The problem this site poses is one of mixed chemistry. The target, an antibiotic biosynthesis monooxygenase from Actinomycetes, presents two neighboring acids, D80 and D81, beside a nonpolar surface that includes F12, L75, V79 and A87. Close by, L63, V72 and V89 line a second greasy patch that also holds the polar side chains of E55 and H66, with R60 and R73 adding positive charge. A binder has to satisfy the acids and cover the nonpolar surface at the same time. The binder here was a nanobody, numbered sequentially along the chain shown. No assay was run: the structures, and every effect on binding, came from a model.

Target sequence: MSQNPVVVTAVFQFRPDARDRVRDALRAAAARVHEEPGCELYALHEAEDRLVLVEKWASRRALDTHSAATAVRDLHARVDDLLLAPAEVTVLSPVPSGRPDRGAL

Starting nanobody sequence: QVQLVETGGGLVQAGGSLRLSCATSGFDFSIESMGWYRQAPGKERELVASIAILGSTHYADSVKGRFTISRDNAKNTISLEMNSLKPDDTAVYYCNINSWYPTGEENWGQGTQVTVSS

In the starting model, the binder's CDR1 and CDR2 faced the acids. S33 hydrogen-bonded to the target's D80, while L54, G55 and S56 made backbone hydrogen bonds to D81. CDR3 supplied the aromatic part: W100 lay against F12, L75, H76, V79 and A87, and Y101 sat among L63, H66, S67, V72 and V89 with hydrogen bonds to E55 and H66.

The first mutant carried P102I, in CDR3. No real change in binding was predicted, and the parent sequence stayed as it was. P102 had made a backbone hydrogen bond to the target's R60 and rested on V91; I102 kept only a slight contact with R60. Elsewhere, the binder's I53 gained contact with D80 and N98 with P86, which may have offset the loss.

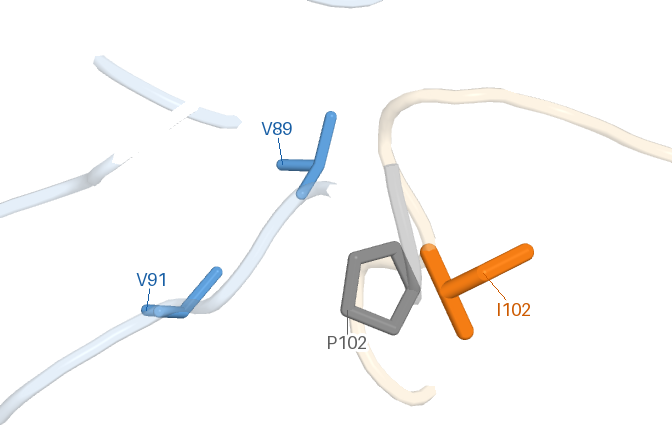
P102I, with the old side chain in gray, the new one in orange and the target's V89 and V91 in blue. These views use one predicted model apiece and draw its polar contacts as dashes; the description keeps to bonds found in a majority of the models.

The next mutant, Y101P, also changed CDR3. It is predicted to diminish binding, and it was not carried forward. Y101 had hydrogen-bonded to the target's E55 and H66 and filled the space between L63, S67, V72 and V89. The model could not place the mutant reliably, so its new contacts are unknown. Proline has neither an aromatic ring nor a hydroxyl, and the loss of the ring's nonpolar surface probably contributed.

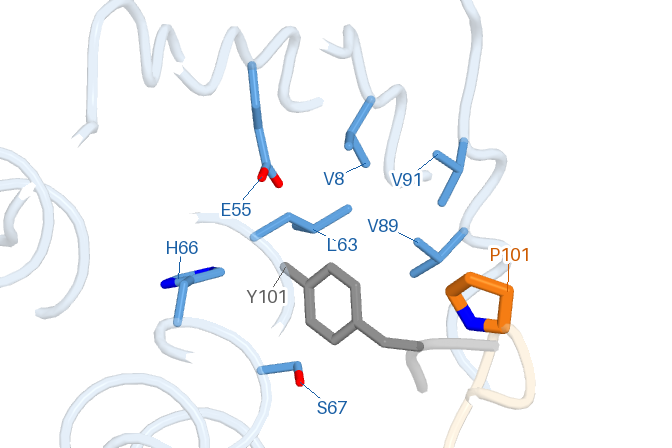
Y101P laid onto the earlier design's pose, beside the target's V8, E55, L63, H66, S67, V89 and V91.

A triple mutant followed: S50T/Y101N/T103S. The result was a predicted loss, so the parent sequence was kept. S50 had only grazed the target's P86, and T103 had lightly touched R60, D64 and S67, whereas Y101 held the broad set of contacts described above. No trustworthy pose came back for the mutant, and the three substitutions cannot be separated. One plausible contributor is N101, whose small polar side chain offers far less nonpolar surface than tyrosine.

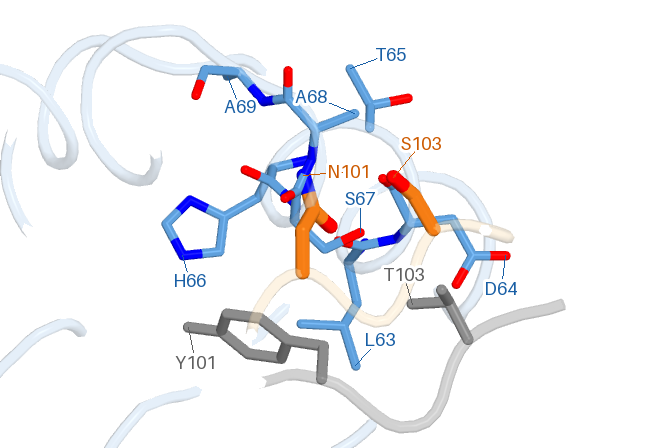
Y101N and T103S laid onto the earlier design's pose, near the target's L63, D64, T65, H66, S67, A68 and A69.

S33I then tested CDR1, where S33 hydrogen-bonded to the target's D80. A predicted loss resulted, and the substitution was dropped. The mutant's position on the target was uncertain, so no replacement contact can be described. Isoleucine's side chain cannot form a hydrogen bond, which likely left D80 less well satisfied.

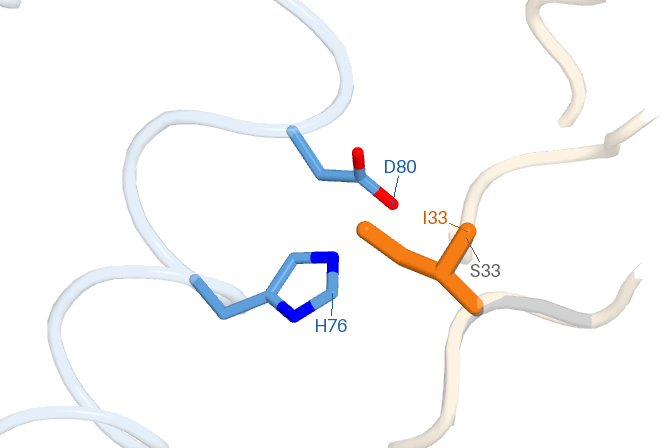
S33I laid onto the earlier design's pose, facing the target's H76 and D80.

The mutant H58W/N98F/S99R combined one CDR2 substitution with two in CDR3. Together they gave a predicted gain, and this triple mutant became the parent sequence. W58 kept the contacts H58 had made with the target's A85 and P86. F98 lay against H76 and P86, which N98 had only brushed. R99, replacing a serine with no steady contact, came near the target's R73, a pairing of like charges that would not be expected to help by itself. Added aromatic surface may explain part of the gain, but the trial does not show which substitution mattered.

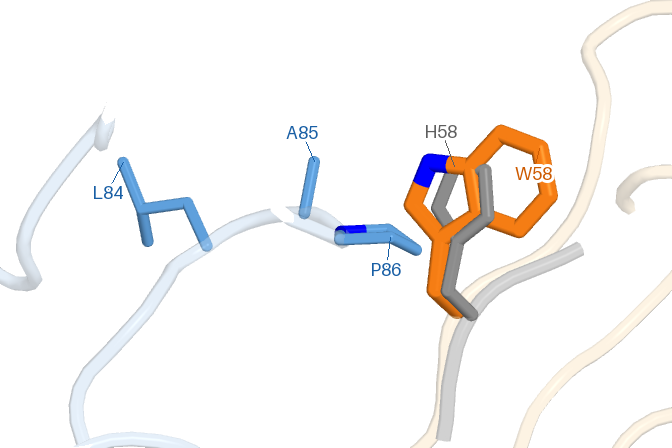
H58W beside the target's L84, A85 and P86.

On this new parent, I53L/F98W/Y101P altered CDR2 and CDR3 together. A large predicted loss followed, and all three were discarded. I53 had touched the target's A77, F98 had covered H76 and P86, and Y101 had kept its hydrogen bonds to E55 and H66 within the nonpolar patch. The mutant had no dependable pose. Losing the tyrosine ring again is a likely contributor, since Y101P alone was also predicted to weaken binding, but the shares of L53 and W98 remain unknown.

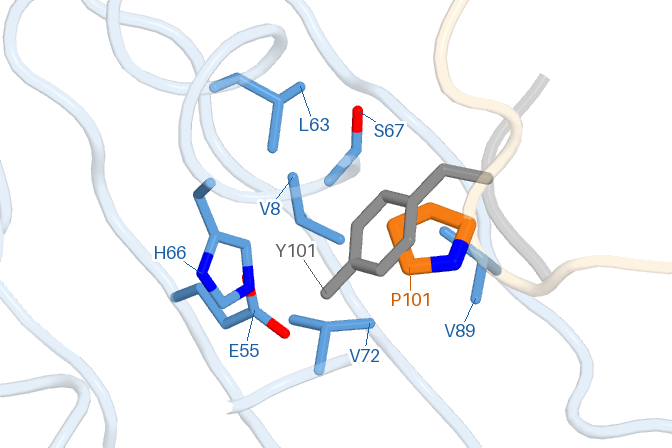
Y101P laid onto the earlier design's pose, among the target's V8, E55, L63, H66, S67, V72 and V89.

S33D returned to the CDR1 position opposite the target's D80. This mutant is predicted to diminish binding severely, and S33 was retained. The serine had hydrogen-bonded to D80; the aspartate could not be modelled there with any certainty. Repulsion between two negative charges is the simplest inference.

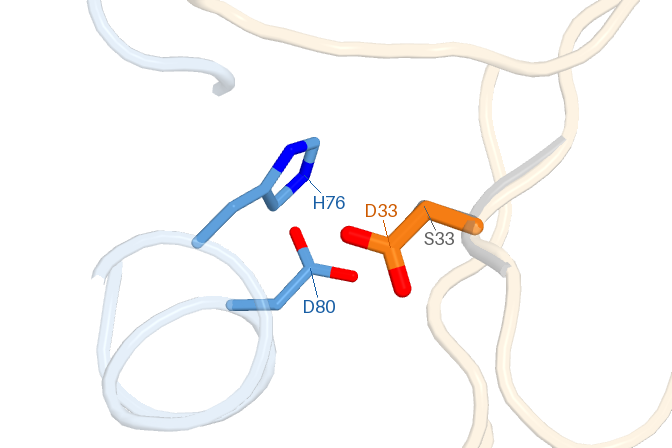
S33D laid onto the earlier design's pose, facing the target's H76 and D80.

S33T/A52P/L54R spread three substitutions over CDR1 and CDR2. Predicted binding was essentially unchanged, and the parent sequence stood. T33 made only light contact with the target's H76 and D80, in place of the serine's hydrogen bond. P52 stayed against D80 but left D81. L54 had made a backbone hydrogen bond to D81 and touched it; R54 instead hydrogen-bonded to the backbone of A77. The binder's S56 lost its hydrogen bonds to D81 and I53 left A77, while Y101 gained contacts with V8 and E55. The new contacts may have balanced the old, though the individual effects cannot be told apart.

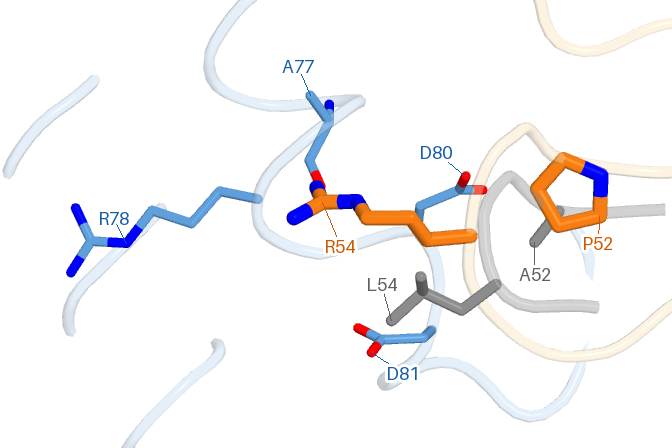
A52P and L54R near the target's A77, R78, D80 and D81.

L54M tested that CDR2 position alone. It brought no meaningful predicted change and was not adopted. M54 kept both the backbone hydrogen bond to the target's D81 and the side-chain contact with it. Both side chains are nonpolar and similar in size, which fits the flat result.

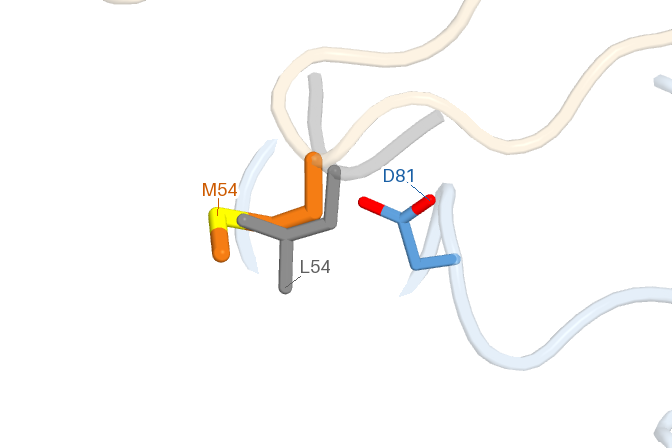
L54M beside the target's D81.

F98V trimmed the CDR3 side chain that lay over the target's H76 and P86. This substitution is predicted to boost binding by a large margin, and the mutant became the new parent sequence. V98 touched the same two residues only lightly, so the contacts do not account for the gain. One tentative reading is that a smaller nonpolar side chain suits this spot better than a broad aromatic one.

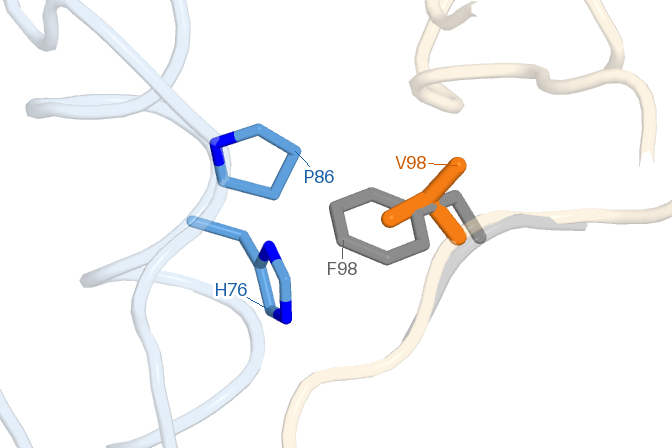
F98V beside the target's H76 and P86.

S56T came next, in the CDR2 stretch facing the target's D81. Predicted binding held level, and S56 was kept. Serine and threonine formed the same set of interactions: a backbone hydrogen bond to D81, side-chain hydrogen bonds to D81 and to its backbone, and direct contact. Both carry a hydroxyl, which fits the lack of change.

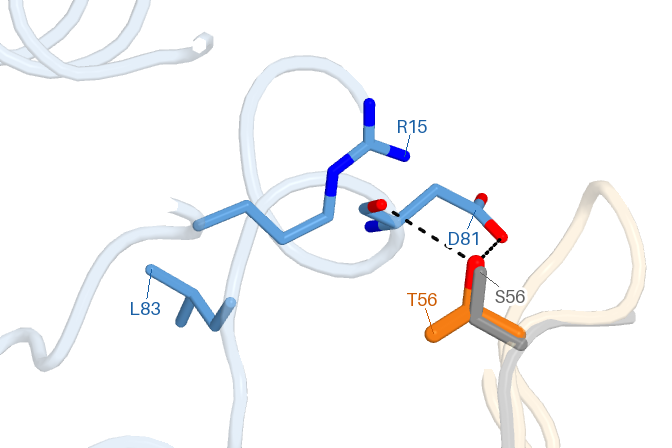
S56T near the target's R15, D81 and L83.

I53P altered CDR2 at the residue directly after A52. A predicted gain followed, and P53 was carried forward. I53 had rested on the target's A77 and made a backbone hydrogen bond to D81; P53 only skimmed D80 and D81. The gain therefore came despite fewer direct contacts. Proline's restricted backbone may have helped hold the loop in a suitable shape, but the contacts cannot confirm this.

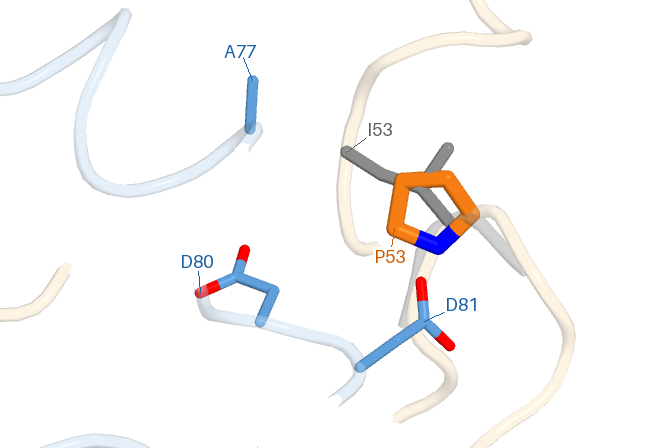
I53P near the target's A77, D80 and D81.

With P53 in place, Y101F removed only the tyrosine's hydroxyl. The mutant was predicted to bind about as well as its parent, and Y101 remained. The hydrogen bonds to the target's E55 and H66 disappeared, but F101 still lay against L63 and V89 and added R60 and V91. R99 also gained contact with H76, and T103 with S67, while V98 lost P86 and P102 lost V91. The retained aromatic ring probably preserved much of what this position contributes.

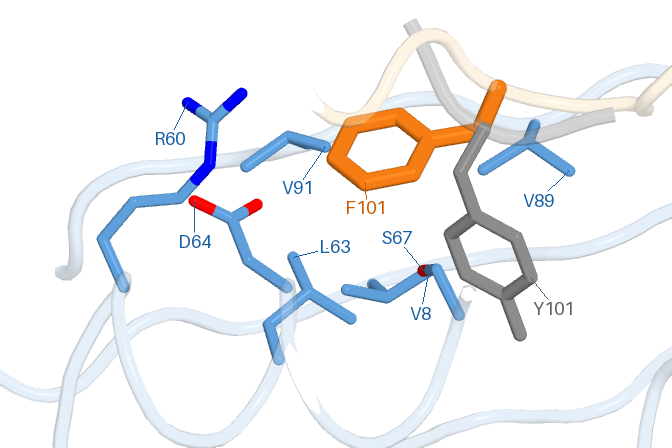
Y101F among the target's V8, R60, L63, D64, S67, V89 and V91.

S56T was tried again, now beside P53. Once more there was no appreciable predicted difference, and the serine stayed. T56 reproduced every hydrogen bond that S56 made to the target's D81, as well as the direct contact. The shared hydroxyl again offers a sufficient explanation.

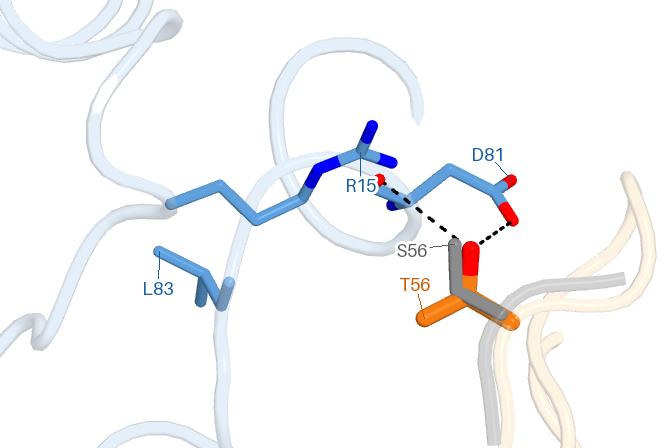
S56T, in the P53 background, near the target's R15, D81 and L83.

W100H replaced the large CDR3 aromatic. It produced a predicted loss and was rejected. W100 had covered the target's F12, L75, H76, V79, P86 and A87. H100 hydrogen-bonded to H76 and D80 but kept contact with H76 alone among those residues. Y101 gained contact with E55, while V98 lost P86. Histidine is smaller and more polar, so the new hydrogen bonds probably did not repay the lost nonpolar coverage.

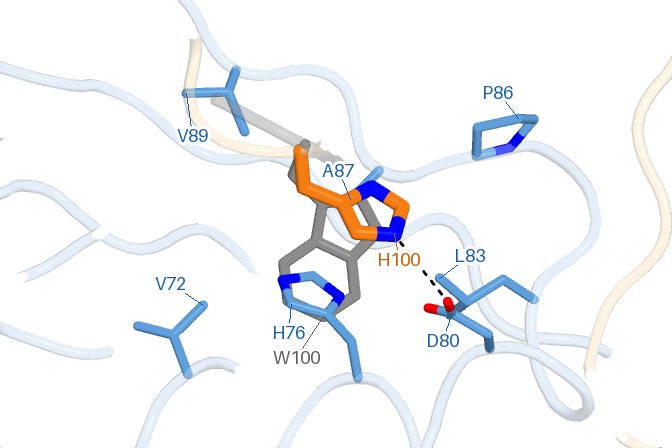
W100H near the target's V72, H76, D80, L83, P86, A87 and V89.

P53F put a large aromatic at the CDR2 position now held by proline. The prediction was a large loss, and P53 was retained. F53 reached the target's A77, whereas P53 had only lightly touched D80 and D81; V98 also lost its contact with P86. Contact with A77 was evidently not enough to help, and phenylalanine's bulk may suit this position poorly.

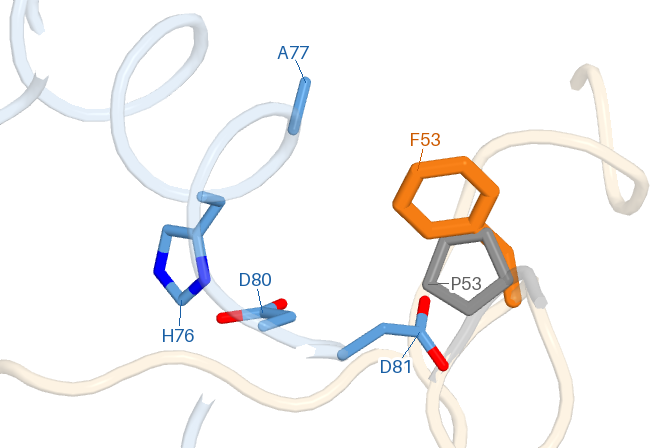
P53F near the target's H76, A77, D80 and D81.

The best design was therefore the parent sequence carrying H58W/N98V/S99R/I53P, with a large predicted gain over the start.

Final nanobody sequence: QVQLVETGGGLVQAGGSLRLSCATSGFDFSIESMGWYRQAPGKERELVASIAPLGSTWYADSVKGRFTISRDNAKNTISLEMNSLKPDDTAVYYCNIVRWYPTGEENWGQGTQVTVSS

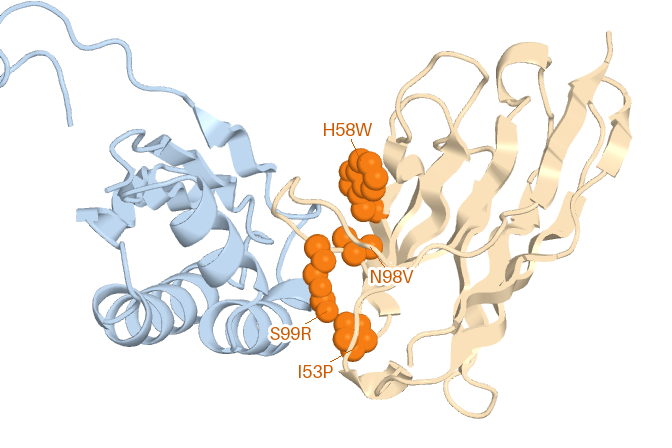
The whole final complex, with the target in pale blue, the binder in pale orange and the side chains that differ from the start shown as orange spheres.

For this target, the predictions favor a binder that answers the acids with hydrogen bonds and the nonpolar patches with aromatic surface. At position 33, a small hydroxyl side chain suits the target's D80: serine was best supported, threonine was tolerated only alongside other changes, and isoleucine and aspartate both lost. At 56, serine and threonine served equally well against D81. At 54, leucine and methionine were interchangeable, each keeping the backbone hydrogen bond to D81.

CDR3 carries the nonpolar core. Position 100 favors tryptophan over histidine, for its reach across F12, L75, V79, P86 and A87. Position 101 wants an aromatic ring: tyrosine and phenylalanine were level, so the hydroxyl seems dispensable, while proline lost on its own. Asparagine fell within a losing group, so its own effect is less certain. At 98, compact valine was favored over phenylalanine, although more contact would have suggested the reverse.

Proline at 53 was favored over both isoleucine and phenylalanine, again without a clear explanation in the contacts. W58 fits against A85 and P86, but it arrived with R99, so neither has proven value alone; R99 also sits near the like-charged R73. The final model shows E32 in a salt bridge with R73, a reasonable contact to preserve, though it was never tested. The main things to avoid are negative charge facing D80, loss of the aromatic ring at 101, and large aromatics at 53.